# Fitting a minibinder to a helical patch on an isomerase

The target is 5-carboxymethyl-2-hydroxymuconate isomerase from Thalassospira: MPQLEIEYSAQLPIKDELSKLAVDLHYVIAREADADLDSFKTRITPLENVVIGDGDAKNAMVHLDIRLLSGRINAVKFATGEAALAALIDRLEWLVGDYQVQFTVEVHDLDRENYFKHITEGPRAS

The starting binder has 65 residues: DEAELKRLKRDAYQDALILFILERRMKNADGKERKRLEKLYKRYAKEYKELAKKIKKAEKKIKKQ

Predicted complex (target, then binder):
């Protein structure tokens, strides 16, 4: 159900932490938003061509987009966004060197009535 | 059981982290944003206290086994 997208400035030396961050986010958001841990999906995209503010080369970004099935009140979504932002800062801030990085988070509703899912049994034990 | 204790400790670690980051963010915030952050901080502080109690009880329970 939860769909997470992380887009980040590719020059940031954070690549090796992103899978760990994604798992942190899954646990944090599952607890805050009462969502099933097994349903989280995080996609991570390095961005080679990013322009921020005045275009200074020291400007960089990390953006998290959180999409949750609709029905949660705003207080829950606010707490989720703030908790997720805290996780981003904790995992990544110490790695960014001299870059001036904007860490940002958005929380959006997925249309519950128009979300469709199928899970295969896959290559688990036969 | 031990699985529950691990979950409680993870949740407490997450709350402590969130509290630490919220303190930093509140220092640089004003007006409405600061008030919203302060309200959230109080919620996590209360939750953290309750988790600490649950962790202590769970540790005693395991020790008796």
């Amino acid at each position: 159900m939860p769909q997470l997208e992380i887009e980040y400035s590719a020059q940031l030396p954070i690549k090796d932490e992103l899978s760990k961050l994604a798992v942190d986010l899954h646990y944090v958001i599952a607890r805050e938003a009462d969502a099933d841990l097994d349903s989280f999906k995080t996609r991570i995209t390095p961005l080679e061509n990013v322009v921020i503010g005045d275009g200074d080369a020291k400007n960089a970004m990390v953006h998290l987009d959180i999409r949750l099935l609709s029905g949660r009140i705003n207080a829950v979504k606010f707490a989720t966004g703030e908790a997720a932002l805290a996780a981003l800062i904790d995992r990544l801030e110490w790695l960014v060197g001299d870059y001036q990085v904007q860490f940002t988070v958005e929380v959006h509703d997925l249309d519950r009535e128009n979300y469709f899912k199928h899970i295969t049994e896959g290559p688990r034990a036969s | 059981d031990e699985a529950e204790l691990k979950r409680l400790k993870r949740d407490a670690y997450q709350d402590a982290l969130i509290l630490f980051i919220l303190e930093r963010r509140m220092k640089n915030a004003d007006g409405k944003e600061r008030k919203r952050l302060e309200k959230l901080y109080k919620r996590y502080a209360k939750e953290y206290k309750e988790l600490a109690k649950k962790i202590k009880k769970a540790e005693k329970k395991i020790k008796k086994q």

The site spans two helical stretches of the target, one bearing Tyr27, Val28, Arg31 and Glu32, the other Glu82, Ala83, Ala86 and Asp90. The binder meets this mix of greasy and charged surface with two helices of its own. Every structure and binding effect here is computed, not measured in a lab. Each mutant is built from, and compared with, the best design so far, the incumbent.

## Around the target's Glu32 and Val28

The first mutant changes glutamate 47 to leucine, removing a helix 2 carboxylate that lies near the target's like-charged Glu32. The substitution is predicted to weaken binding, and no reliable pose emerges. Relieving repulsion sounds helpful, but the target's Arg31 is also nearby, and the glutamate may be useful to it.

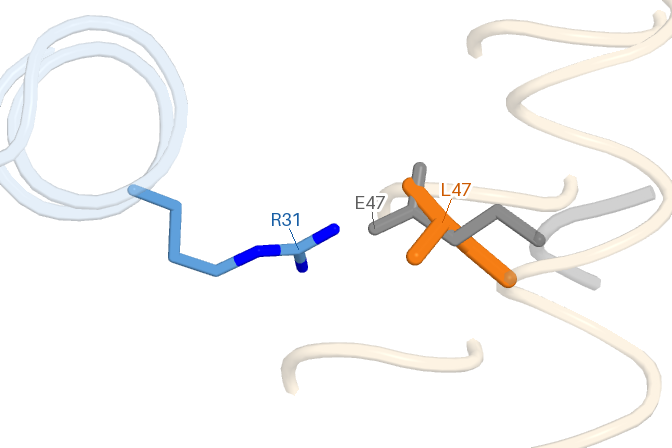
Glutamate 47 to leucine near the target's Arg31, with the old side chain gray, the new one orange and target residues blue. In every panel, a dashed line is a polar contact in that particular model; a bond that most other predictions lack is treated as absent in the text.

On helix 1, glutamine 14 goes to alanine and isoleucine 21 to valine. Gln14 rests on the target's Val28, and Ile21 on its Ala86 and Ile89. The pair severely compromises predicted affinity and leaves the binder's placement uncertain. Trimming two packing residues may remove too much contact, though this mutant cannot apportion the blame.

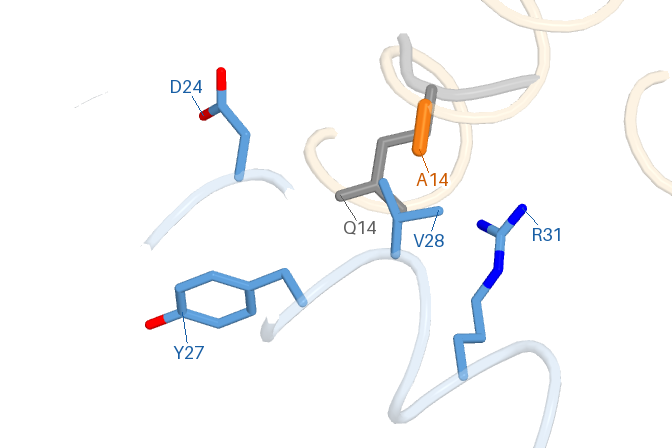
Glutamine 14 to alanine, laid onto the earlier pose, with the target's Asp24, Tyr27, Val28 and Arg31.

Next, isoleucine 18 becomes methionine and tyrosine 44 becomes aspartate. Ile18 touches the target's Ala83, while Tyr44 lies against its Glu32 and hydrogen-bonds to it. Here the substitutions sharply lower modelled binding, again with no dependable pose. Aspartate is a plausible culprit, since it puts negative charge beside a target carboxylate.

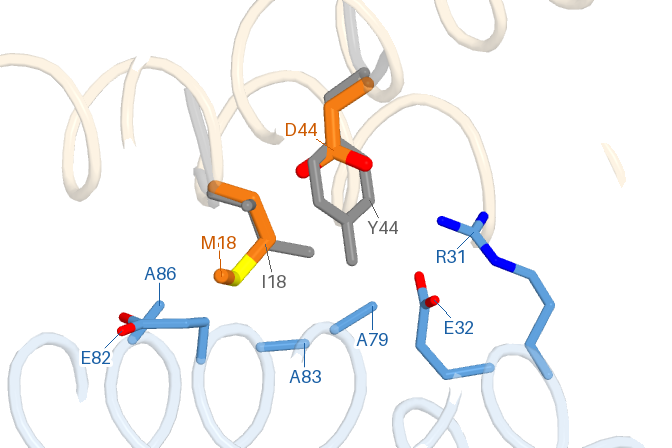
Isoleucine 18 to methionine and tyrosine 44 to aspartate, laid onto the earlier pose, with target residues including Glu32 and Ala83.

## Along helix 1

Glutamine 14 to alanine returns, now with leucine 22 to tyrosine. Gln14 sits on the target's Val28, and Leu22 only grazes its Glu82. The expected effect on affinity is beneficial, and this mutant becomes the incumbent.

The pose shifts. Ala14 settles against the target's Tyr27 and Arg31, and Tyr22 reaches its Ala86. The binder's Arg10 gains the target's Leu37 and a salt bridge to Asp38, and its Tyr13 meets the target's Tyr27. In exchange, the binder's Asp11 loses a backbone hydrogen bond to Arg31, and its Leu17 and Ile18 leave the target's Asp90 and Ala83. A small side chain may let the helix sit closer while a larger one extends its reach, but neither can be credited alone.

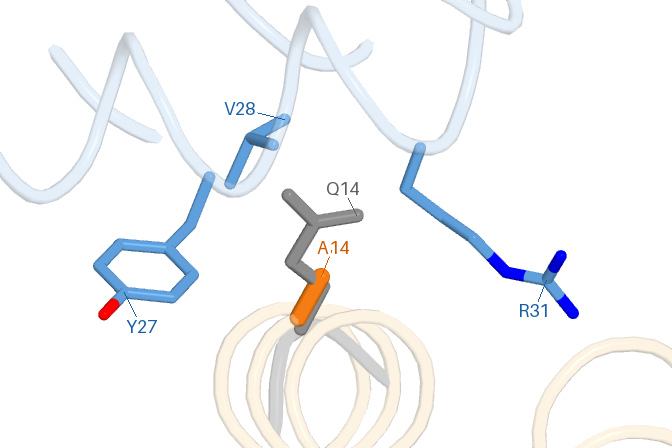
Glutamine 14 to alanine, with the old binder laid onto the new pose beside the target's Tyr27, Val28 and Arg31.

Isoleucine 21 to valine now comes alone. In the incumbent, Ile21 covers the target's Ala86, Ala87 and Asp90. The change is predicted to weaken binding greatly. Valine keeps all three neighbours, and the binder's Tyr13 even gains a hydrogen bond to the target's Asp24, so the contacts don't explain the loss. Perhaps valine fills the space less well, or its poorer helix propensity matters.

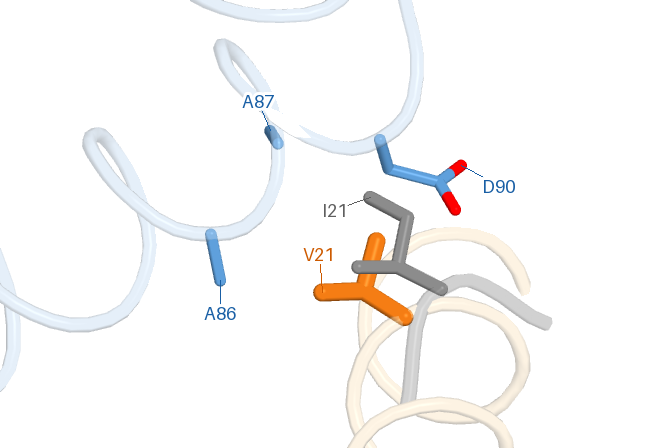
Isoleucine 21 to valine against the target's Ala86, Ala87 and Asp90.

## The charged contacts and their neighbours

One mutant takes arginine 10 to serine and arginine 36 to asparagine. Arg10 lies along the target's Tyr27 and Leu37 and pairs with Asp38, though it is also near the target's Arg124. Arg36 pairs with the target's Glu82. The double mutation compromises computed affinity. Ser10 keeps only Tyr27, and Asn36 has no stable partner. A new salt bridge from the binder's Arg7 to the target's Asp34 apparently cannot cover the losses.

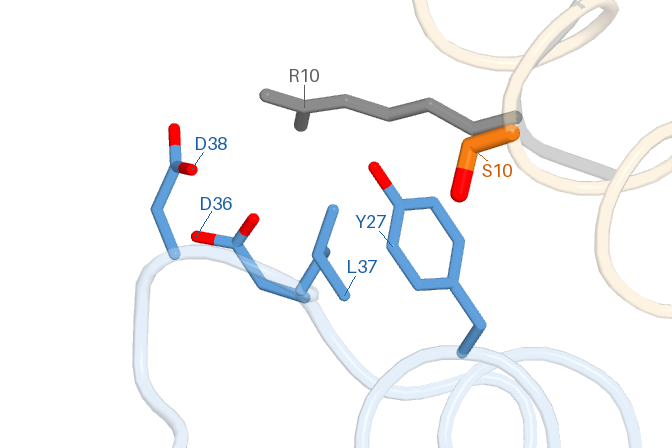
Arginine 10 to serine near the target's Tyr27, Leu37 and Asp38.

Another pairs aspartate 15 to asparagine with leucine 51 to phenylalanine. Asp15 forms a salt bridge with the target's Arg31, which Leu51 merely brushes. Here predicted binding falls steeply. Both new residues make only glancing contact with Arg31, and the binder's Asp11 loses its packing and salt bridge there too, although its Ile18 picks up the target's Glu32. The likeliest cause is that Arg31 has lost both aspartate partners, but phenylalanine may contribute.

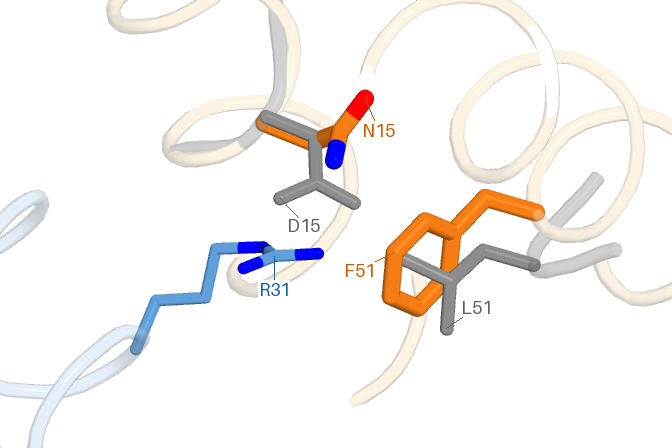
Aspartate 15 to asparagine and leucine 51 to phenylalanine around the target's Arg31.

Then come tyrosine 13 to aspartate and tyrosine 44 to methionine. Tyr13 leans on the target's Tyr27, and Tyr44 still packs and hydrogen-bonds with its Glu32. The expected effect on affinity is strongly detrimental, with no trustworthy pose. Aspartate is a poor stand-in for a ring, and methionine has no hydroxyl to offer Glu32. Either could be responsible.

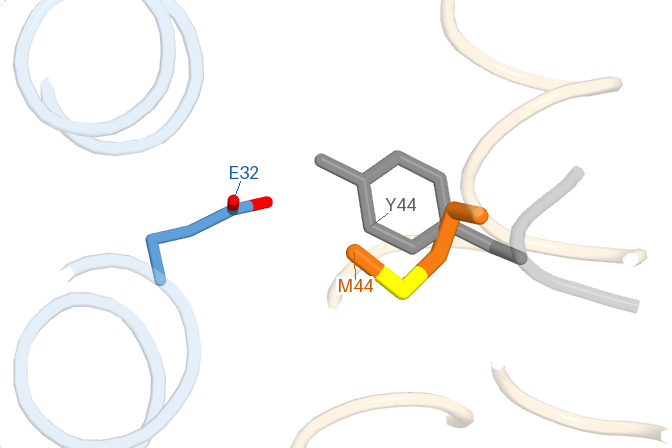
Tyrosine 44 to methionine beside the target's Glu32.

Arginine 24 to tryptophan arrives with arginine 36 to glutamate. These binder arginines form salt bridges with the target's Asp90 and Glu82, respectively. The pair is predicted to weaken binding badly, and the pose becomes uncertain. Neither replacement can keep its bridge, and Glu36 would probably repel Glu82.

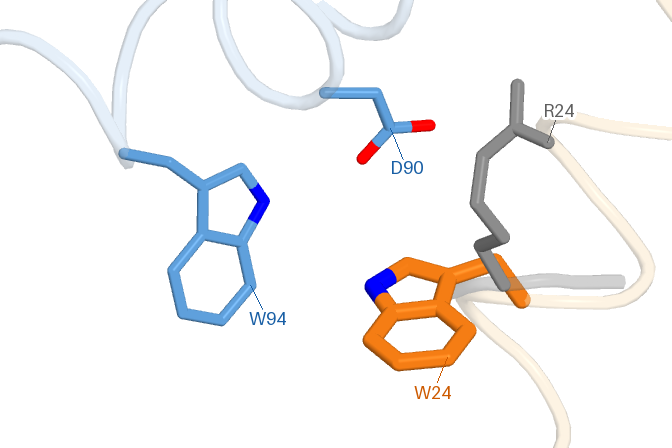
Arginine 24 to tryptophan near the target's Asp90 and Trp94.

## The packing face, from Tyr27 to Ala86 on the target

The next mutant changes tyrosine 13 to phenylalanine and leucine 17 to histidine. Tyr13 contacts the target's Tyr27, and Leu17 its Asp24 and Val28. The combination heavily compromises predicted affinity and yields no convincing pose. Phenylalanine keeps the ring, so suspicion falls more on polar histidine facing the greasy Val28, though the lost hydroxyl could matter too.

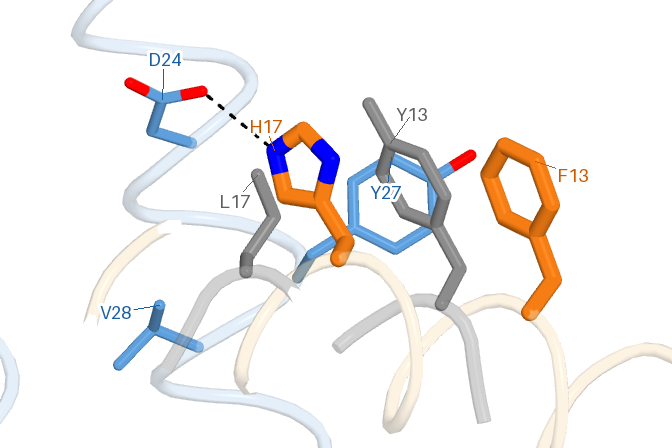
Leucine 17 to histidine and tyrosine 13 to phenylalanine, with the target's Asp24, Tyr27 and Val28.

Tyrosine 22 to arginine replaces the ring resting on the target's Ala86. Here the substitution lowers modelled binding. Arg22 only skims the target's Glu82, Ala83 and Ala86, forming no salt bridge, and the binder's Arg25 slips off Ala86. A broad ring seems to cover this spot better than a flexible, charged chain.

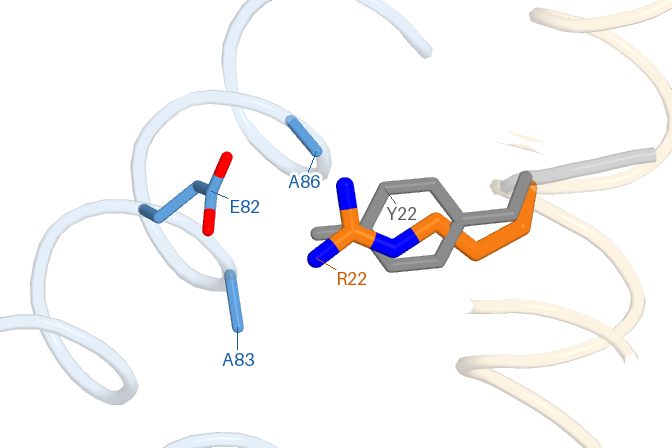
Tyrosine 22 to arginine over the target's Glu82, Ala83 and Ala86.

Leucine 17 to isoleucine and isoleucine 18 to leucine exchange two isomers. Both original residues touch the target's Val28, and Leu17 also touches its Asp24. Essentially no effect on affinity is expected, so the incumbent stays. Ile17 keeps both contacts, and Leu18 adds the target's Ala83. The binder's Arg43 gains a salt bridge to the target's Glu32, while its Arg25 leaves Ala86. Preserving size and hydrophobicity appears to be enough for this pair.

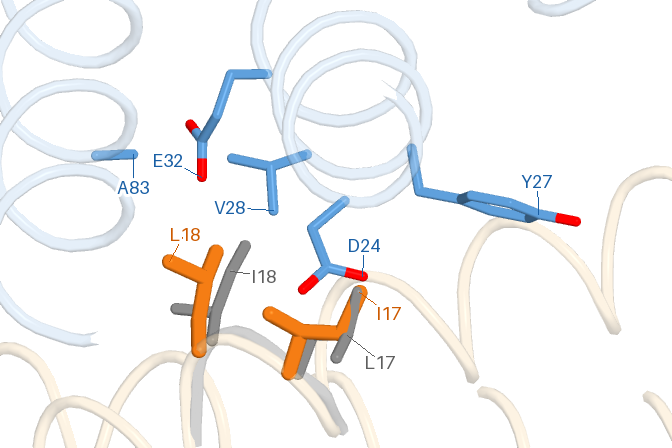
Leucine 17 to isoleucine and isoleucine 18 to leucine, with target residues including Asp24, Val28 and Ala83.

Alanine 14 to tryptophan puts the largest side chain where a methyl group meets the target's Tyr27 and Arg31. It is predicted to weaken binding drastically, and no clear pose survives. The helix probably lies too close to the target here to accommodate an indole ring.

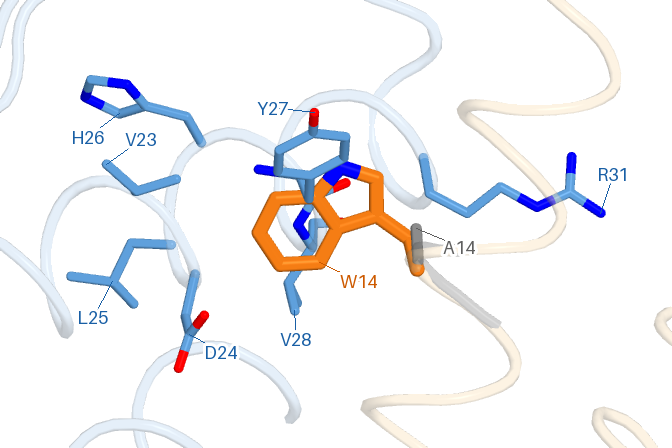
Alanine 14 to tryptophan, laid onto the earlier pose, with target residues including Asp24, Tyr27, Val28 and Arg31.

## The target's Leu37 and its alanine patch

Arginine 10 to methionine removes the charge from a residue that packs against the target's Tyr27 and Leu37 and pairs with its Asp38. The mutation largely spares predicted affinity, and the incumbent is unchanged. Met10 keeps both packing contacts, and the binder's Arg7 again finds the target's Asp34. Escaping the target's Arg124 may also offset the lost bridge. Read alongside the serine double mutant, this suggests that length matters more than charge here.

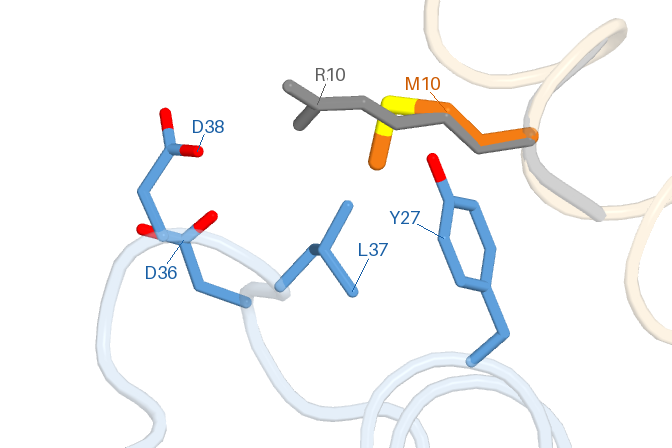
Arginine 10 to methionine near the target's Tyr27, Leu37 and Asp38.

Isoleucine 18 to methionine reappears on its own, at a position that touches the target's Val28. Here it raises computed binding, giving a new incumbent. Met18 spans the target's Val28 and Ala83. The binder's Leu40 gains packing on the target's Glu82 and its Arg43 pairs with Glu32, while its Arg25 leaves Ala86.

The isomer swap made most of these same changes without a benefit, so the difference may lie in how a flexible, unbranched chain fits between the target's helices. The result also points to Asp44 as the trouble in the earlier Met18 mutant, although that one had a different parent.

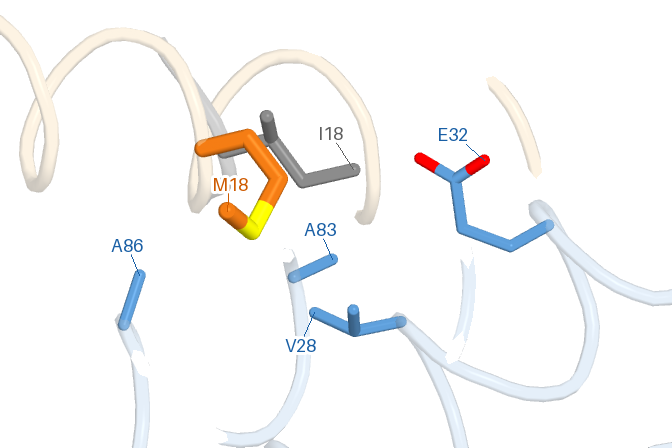
Isoleucine 18 to methionine among the target's Val28, Glu32, Ala83 and Ala86.

Isoleucine 21 to tyrosine enlarges the residue covering the target's Ala86, Ala87 and Asp90. The expected effect on affinity is detrimental. Tyr21 retains those neighbours and adds a hydrogen bond to the target's Asp24, so contacts alone again give no explanation. With both valine and tyrosine faring worse, this spot seems particular about shape.

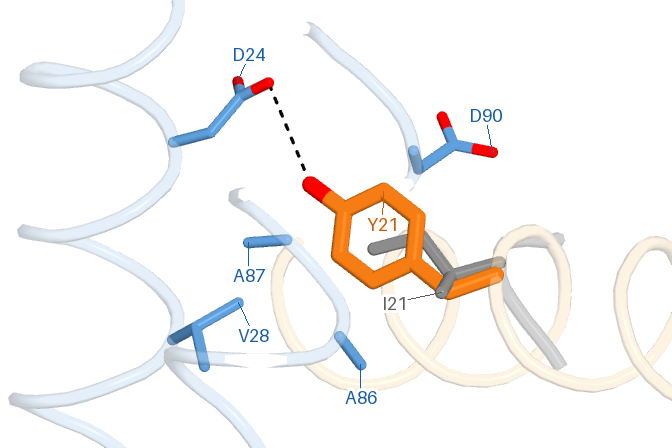
Isoleucine 21 to tyrosine with the target's Asp24, Val28, Ala86, Ala87 and Asp90.

## What this target wants

The best design carries glutamine 14 to alanine, leucine 22 to tyrosine and isoleucine 18 to methionine. It has a confidently modelled interface and is predicted to bind far better than the start: DEAELKRLKRDAYADALMLFIYERRMKNADGKERKRLEKLYKRYAKEYKELAKKIKKAEKKIKKQ

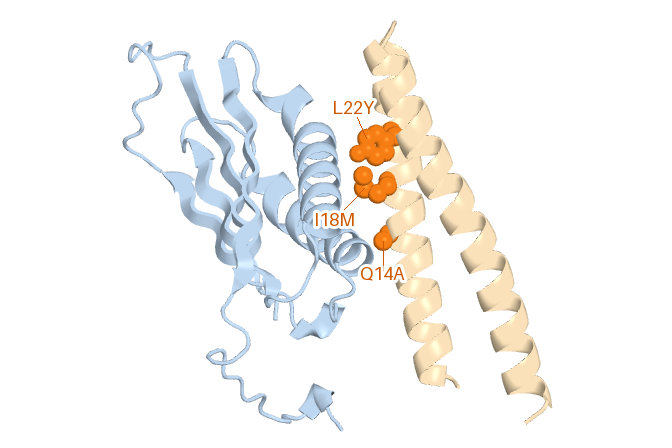
The final complex, with the target pale blue, the binder pale orange and side chains that differ from the start as orange spheres.

The predictions favor a closely fitted helix 1. They want a small residue at binder position 14, against the target's Tyr27 and Arg31, and aliphatic ones at 17 and 18 over its Val28, with methionine at 18 reaching Ala83. Isoleucine at 21 and tyrosine at 22 suit the surface around the target's Ala86. Position 10 accepts either arginine or methionine, and Tyr13 adds a ring against the target's Tyr27.

Around that core, the predictions favor complementary polar groups, although most of this evidence comes from double mutants. The binder's Asp11, Asp15 and Glu47 all pair with the target's Arg31. Its Arg24, Arg36 and Arg43 meet the target's Asp90, Glu82 and Glu32, and its Tyr44 hydrogen-bonds to Glu32. The changes to avoid are bulk at 14, resizing 21, arginine at 22, stripping acids from around Arg31 and, probably, a polar residue at 17 or negative charge facing the target's glutamates.